A binder for this site on the bleomycin resistance protein has to cover nonpolar side chains on β-strands while also satisfying the charged groups around them and the exposed backbone of a neighbouring loop. Burying the greasy surface is favourable, but any polar group that loses its water needs a new partner.

Target sequence: MELKKLAPNFAVQDIEKTVAFYRDVLGFKLEMAVPEDKSGVEQELTEKKKYIYAMMSRDGVEVMFQRTDSIGEDVPPLKGVPIGASVSFYIEVEDINALYQEIKPKAGVVKELETVWYGMQEFYVKDCNGYILGFAERK

Starting binder, a 64-residue minibinder: GSEEFDEKVVEQVKELAKEIEAQDLPGNTVWARFGSIFKVVKKAGPKALEVDQEAFRRIMKKKR

Backbone model:
Amino acid sequence: MELKKLAPNFAVQDIEKTVAFYRDVLGFKLEMAVPEDKSGVEQELTEKKKYIYAMMSRDGVEVMFQRTDSIGEDVPPLKGVPIGASVSFYIEVEDINALYQEIKPKAGVVKELETVWYGMQEFYVKDCNGYILGFAERK
Amino acid sequence: GSEEFDEKVVEQVKELAKEIEAQDLPGNTVWARFGSIFKVVKKAGPKALEVDQEAFRRIMKKKR
């Protein structure tokens, strides 16, 4: 047996705001989105539509976002669970110093860049929904 | 893409739709699968896009 892929699916209140944050602050690109009427799969968001799902990627790292009402129907145990719950994400990167300088002025850094005892350089940010993203590079 | 590439993408979409319908896959699996295949559909011609949209809409009607 072989695991193939892990892609987090974040429950969010506002898909459009989340896509903007991940695009403009974290440098992800939108791969596809689904409007709330489920009329099709779209390559970009349009101003007059509301969306229930989006998939984004950067350098092969994929993340997904699903609006809380929609994800609660698909995964009932997630109904009523507060957004930004008890997990953090750990993303290995190259050139973490450059990334830190890029992100720091644009986002809420919750833990500054430092070298930790197990030999990694790390910093952590909070996204627009309250989810914690950690970035790391081996020293 | 080429006509051969476009036809290959069309067949991939049809196979995905058949798999989803046969296995009654859960909603979050459907989103992830259509998201992944759409990365290839975007690079193909209009027939592949048409087939993809028709399959998506058909599956969404069934799951309502």

All structures and outcomes here come from prediction, and none has been measured at the bench.

The starting binder meets the target with two helices. Helix 2 supplies W31, F38, K39 and K42, while helix 3 lays Q53, F56, R57 and M60 along the target loop from K38 to V41. Each variant is made from the reference, the best design so far, and compared with it. Target residues are always marked as such; all others belong to the binder.

F38->M changes a helix 2 phenylalanine that lies against target M32, V41, E42 and Q43. The variant ranks better and becomes the reference. Methionine keeps all of these neighbours except target E42. Further away, P26 and the G27 backbone engage target D74 and N28 hydrogen-bonds to target Q66, while a few contacts lapse, including the hydrogen bond from W31 to target D74. A flexible, unbranched side chain may let the whole helix settle into a more favourable position.

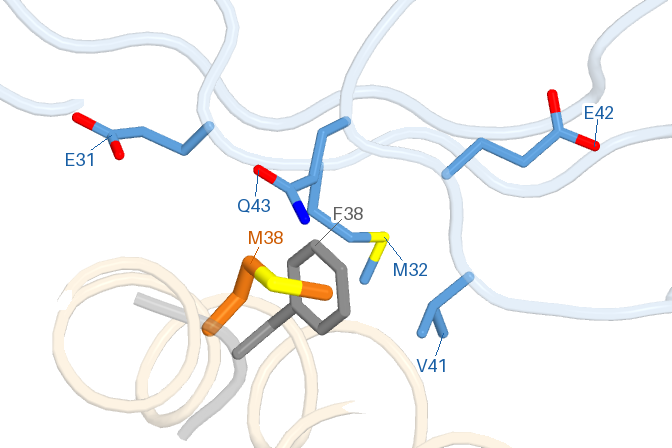
F38->M beside target M32, V41, E42 and Q43, with the old side chain in gray, the new one in orange and target residues in blue. Throughout, dashed lines are the polar contacts of just the one model drawn; the text counts only contacts that most of the models share.

F56->W enlarges the helix 3 ring that covers target V34, G40 and V41. The result is a predicted loss. Tryptophan covers the same residues and adds a hydrogen bond to the backbone of target K38, but P26 and G27 let go of target D74, and N28 loses its bond to target Q66. The larger ring probably shifts the binder, so that a local addition costs contacts elsewhere.

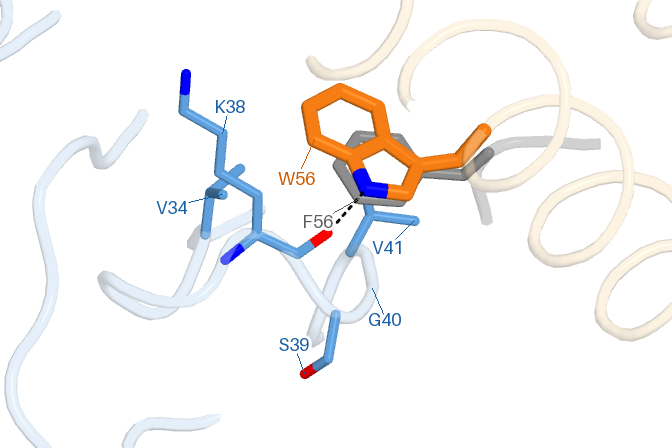
F56->W with target V34 and the target loop from K38 to V41.

N28->T + F56->I puts β-branched residues at two sites. In the reference, N28 hydrogen-bonds to target Q66 and, through its backbone, to target D74, while F56 rests on target V34, G40 and V41. The pair ranks far worse, and the prediction cannot place the binder with confidence. Lost polar reach and lost aromatic surface are both plausible causes, which this variant cannot separate.

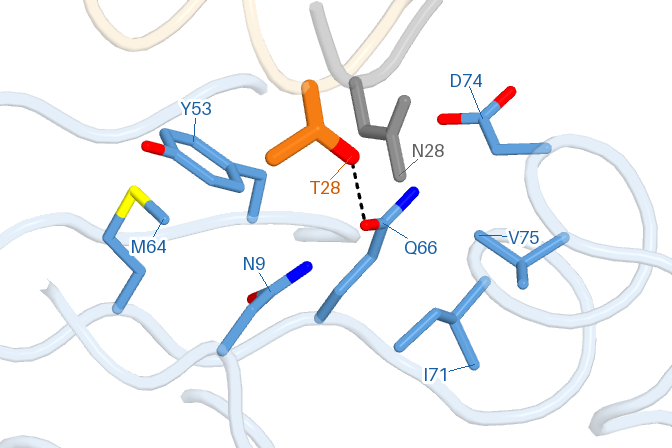
The N28->T mutation among target residues including Y53, Q66 and D74.

F34->Y adds a hydroxyl to a helix 2 ring that only grazes target M32 and V41. This variant comes out far behind in the prediction, with no reliable binding arrangement. Such light contacts do not explain so large an effect, although the hydroxyl may end up somewhere that offers neither room nor a polar partner.

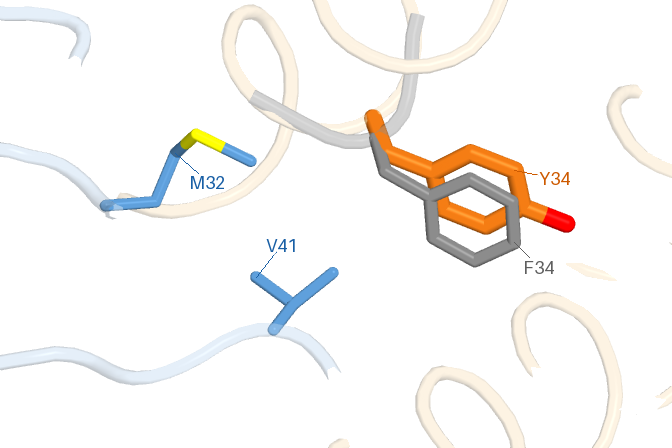
F34->Y next to target M32 and V41.

R57->N shortens and neutralizes a helix 3 residue that hydrogen-bonds to the backbone of target S39. The predicted loss is large, and the binder's position becomes uncertain. Asparagine can donate hydrogen bonds too, so the likelier problem is its short reach or its missing charge.

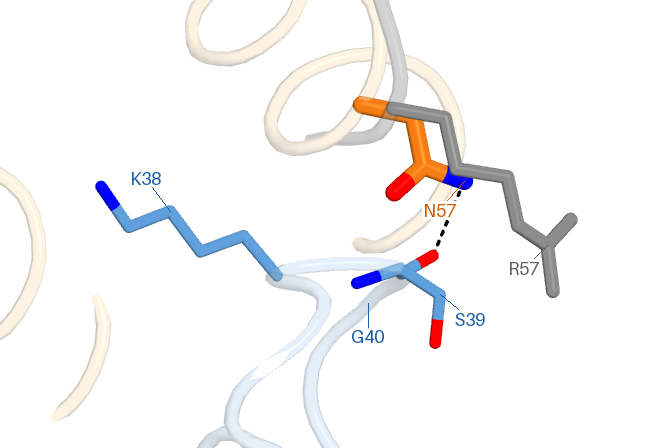
R57->N alongside target K38, S39 and G40.

M38->I replaces the methionine nestled among target M32, V41 and Q43 with a hydrophobic residue of similar volume. The variant is predicted to bind far more weakly, and no dependable complex emerges. Shape seems to matter here: isoleucine branches next to the backbone, which suits a helix less well and puts bulk where methionine is slim.

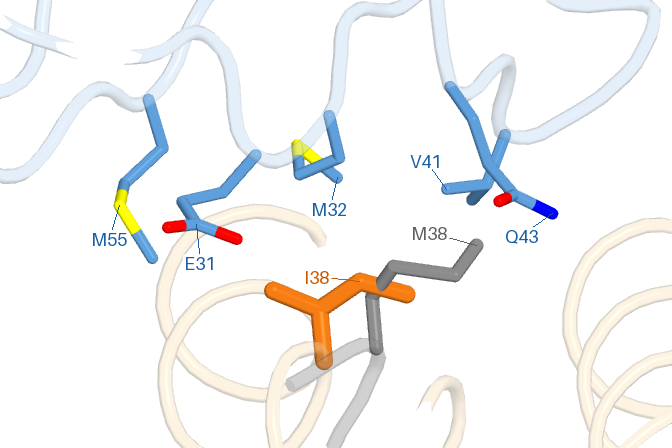
M38->I with target residues including M32, V41 and Q43.

F56->P exchanges the ring over target V34, G40 and V41 for proline. It ranks far worse, leaving no trustworthy placement from which to read contacts. Proline offers much less surface and lacks the backbone NH that a helix uses for hydrogen bonding, so it may damage both the contact and helix 3 itself.

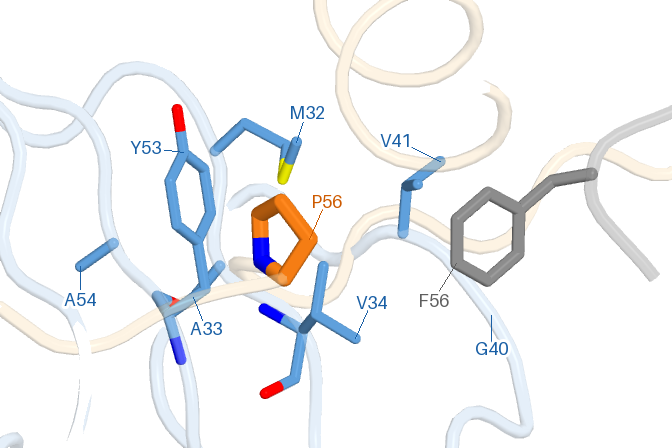
F56->P, with the variant overlaid on the earlier design's pose, near target V34, G40 and V41.

K39->N removes a helix 2 charge from mixed surroundings: the lysine forms a salt bridge with target E62 and leans on target E31, but also sits near the positive target K5. The outcome is a large predicted loss. Asparagine hydrogen-bonds to target E31, yet the salt bridge is gone, as are the P26 and G27 contacts with target D74. Pairing with the glutamate appears to be worth more than relief from the nearby like charge.

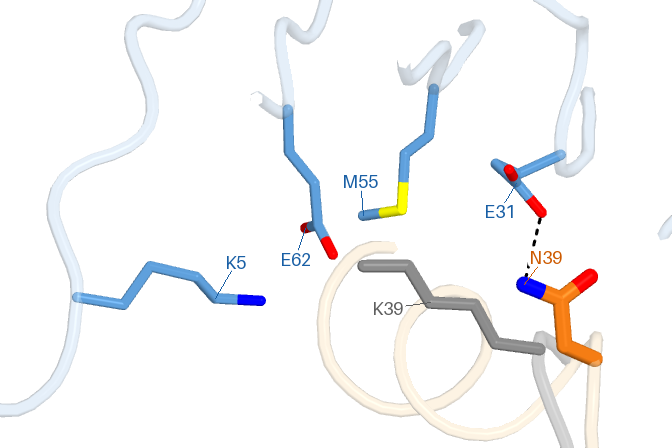
K39->N amid target K5, E31, M55 and E62.

S36->E places a negative charge on helix 2, where serine hydrogen-bonds to target K5. The variant comes out ahead in the prediction and becomes the reference, now carrying M38 and E36. Glutamate forms a salt bridge with target K5, which presumably outweighs its closeness to the negative target E62. The binder's E36 and K39 now give each of those two target residues an opposite charge.

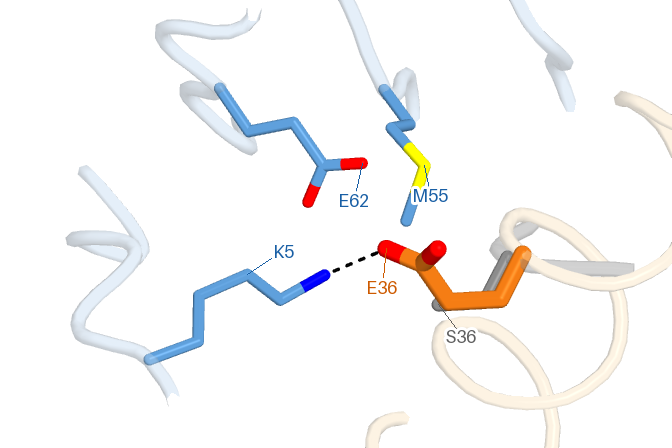
S36->E with target K5, M55 and E62.

M38->H brings a polar ring to the position that touches target M32, V41 and Q43. It ranks worse. Histidine keeps those neighbours and even adds a hydrogen bond to target Q43, so the contacts alone do not account for the result. The cost of stripping water from a rigid, polar ring beside nonpolar side chains may exceed what that bond returns.

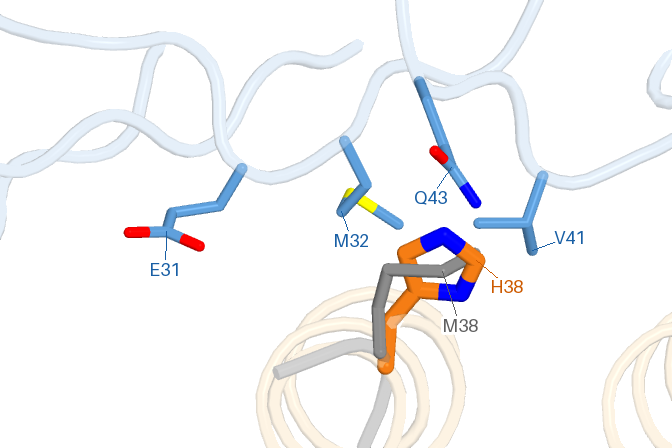
M38->H near target E31, M32, V41 and Q43.

P26->H + N28->K alters the start of helix 2 and the loop before it, where both old residues touch target D74 and N28 hydrogen-bonds to target Q66. Binding is predicted to be weaker. H26 finds no lasting partner, K28 only brushes target N9, Q66, D74 and V75, and the G27 backbone loses its bond to target D74. A positive charge near the aspartate seems a poor substitute for a close fit, though neither mutation can be blamed alone.

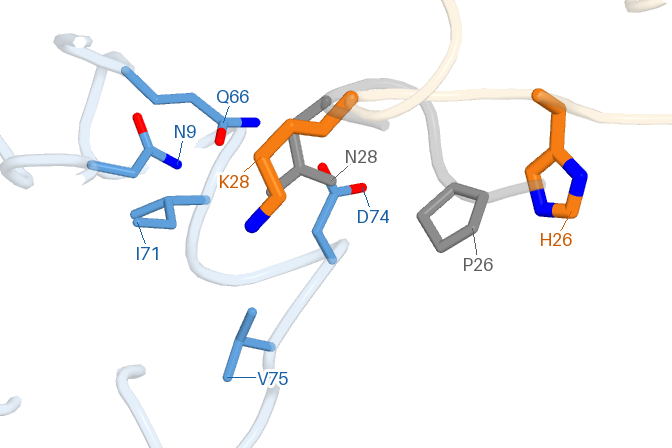
P26->H + N28->K with target N9, Q66, I71, D74 and V75.

E36->I makes a nonpolar residue of the glutamate that pairs with target K5 and lies near target E62. The variant falls behind in the prediction. Isoleucine makes only marginal contact with target M55, which probably cannot repay the lost salt bridge. Serine and glutamate can both engage the lysine's amino group, whereas isoleucine cannot.

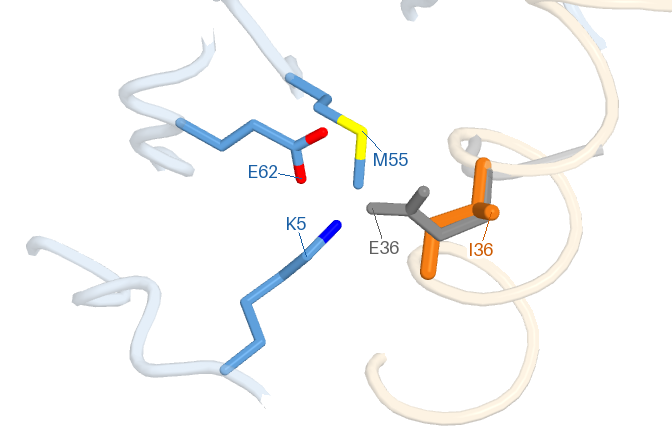
E36->I beside target K5, M55 and E62.

R64->H changes the binder's C-terminal residue, which hydrogen-bonds to the backbone of target D37. The ranking is essentially unchanged, and the reference keeps arginine. Histidine has no persistent contact with the target, suggesting that this bond, made from a presumably mobile chain end, contributes little.

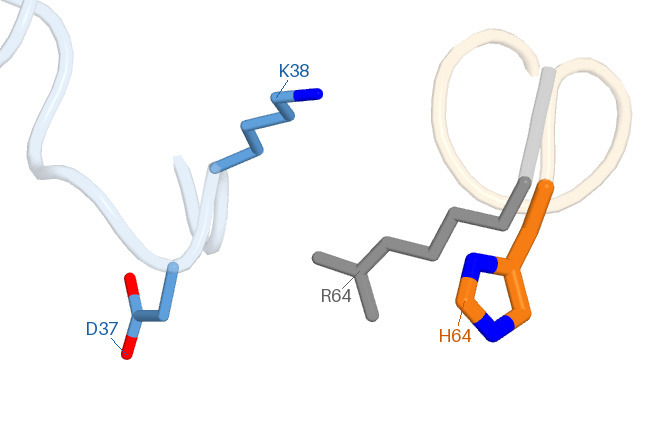
R64->H near target D37 and K38.

M60->W puts a large ring on helix 3 where methionine lies against target K38. This is a predicted loss. Tryptophan touches the same lysine, and K42 picks up hydrogen bonds to the backbone of target L30 and E31, so the contacts give no clear cause. One possibility is that a flexible chain follows the lysine's methylene groups better than a bulky indole does here.

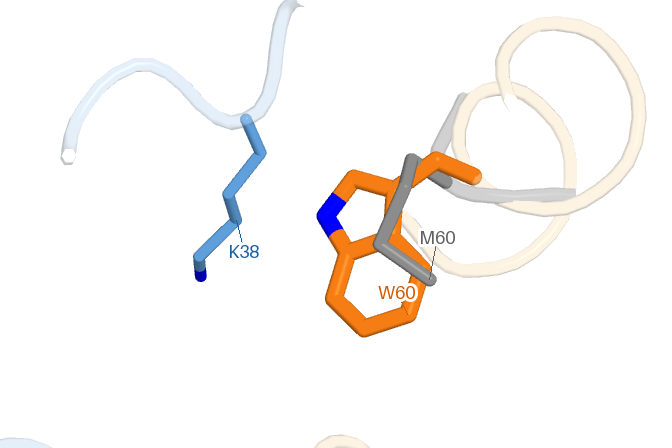
M60->W next to target K38.

F56->S trades the ring that covers target V34, G40 and V41 for a small polar side chain. The variant is predicted to bind much more weakly. Serine touches target V41 and hydrogen-bonds to its backbone, but no longer reaches target V34 or G40. Q53 loses its own bond to target V41, and P26 and G27 leave target D74. Together with the tryptophan and proline results, this suggests a space best filled by a nonpolar group the size of phenylalanine.

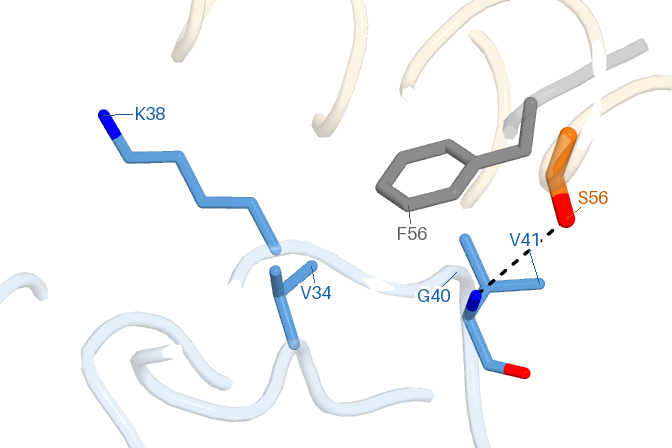
F56->S with target V34, K38, G40 and V41.

R57->K substitutes another long, positive residue for the arginine bonded to the backbone of target S39. The two designs rank about level, and R57 stays. Lysine makes only glancing contact with target S39. Set beside the large predicted loss with asparagine, this implies that length or charge matters more here than that particular hydrogen bond.

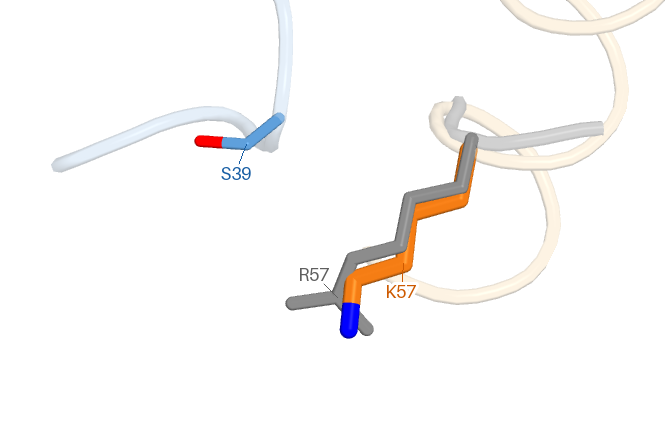
R57->K beside target S39.

W31->L shrinks a helix 2 residue that spans target V34, K38, I52, Y53 and Q66. It ranks worse. Leucine reaches only target V34 and Y53, and the P26 and G27 contacts with target D74 disappear along with the bond from N28 to target Q66. The broad indole likely both covers the strands and holds the start of the helix in place. Added K42 contacts with target L30 and E31 evidently do not compensate.

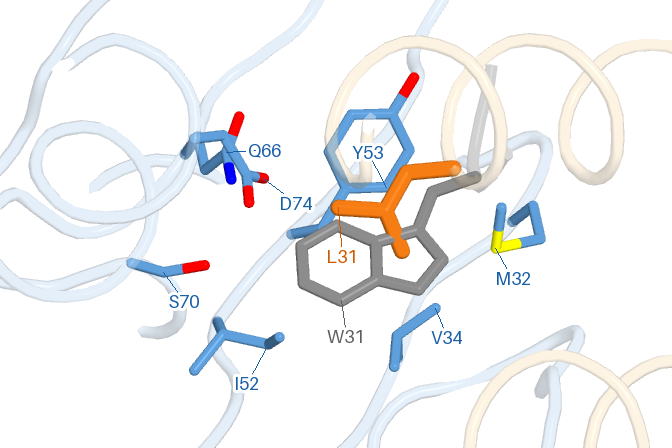
W31->L among target residues including V34, I52, Y53 and Q66.

G27->S + D52->L changes a helix 2 glycine whose backbone hydrogen-bonds to target D74 and a helix 3 aspartate that scarcely meets target V41. The pair gives a predicted gain, and both mutations are kept. S27 preserves the backbone bond, while L52 now sits against target V41. Leucine is a more natural neighbour for valine than a carboxylate is, and serine may steady the start of the helix, but the share of each is unknown.

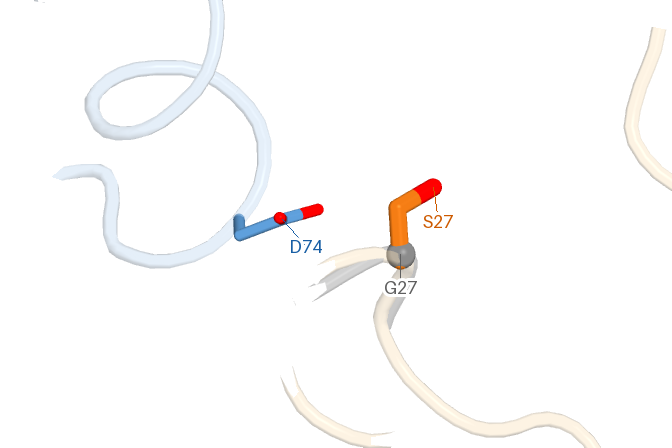
The G27->S mutation next to target D74.

The best design of the series carries G27->S + S36->E + F38->M + D52->L. It ranks far better than the starting binder, and its interface is predicted with confidence.

Its sequence: GSEEFDEKVVEQVKELAKEIEAQDLPSNTVWARFGEIMKVVKKAGPKALEVLQEAFRRIMKKKR

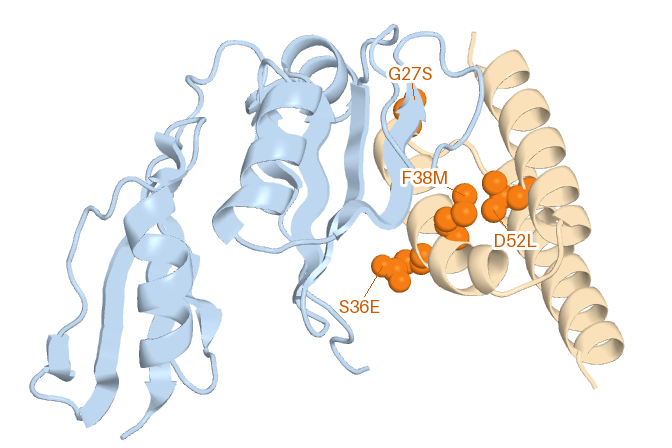
The whole final complex, with the target in pale blue, the binder in pale orange and the side chains that differ from the start as orange spheres.

Against this target, the predictions favor a nonpolar centre with closely matched shapes. That means a broad aromatic at binder position 31 over target V34, I52 and Y53, a flexible methionine at 38 against target M32 and V41, and phenylalanine at 56 over target V34, G40 and V41. Phenylalanine is preferred to tyrosine at 34, and methionine to tryptophan at 60. Leucine at 52 extends the cover of target V41, though it is only assessed together with serine at 27.

Around that centre, the predictions favor complementary polar groups: E36 opposite target K5, K39 opposite target E62, and a long positive side chain at 57. The best design also retains K42 paired with target E31 and Q53 bonded to the backbone of target V41, neither of which is varied. The fit of residues 26 to 28 against target D74 and Q66 appears worth protecting, since it loosens in several lower-ranked variants, even when the mutation is distant.

The changes to avoid, by these predictions, are β-branching or a polar ring at 38, a smaller side chain at 31, a larger, smaller or helix-breaking residue at 56, and removal of either salt bridge at 36 and 39. An added hydrogen bond is not enough to justify a mutation: W56, S56, H38 and N39 each make one, and each ranks below the residue it replaces.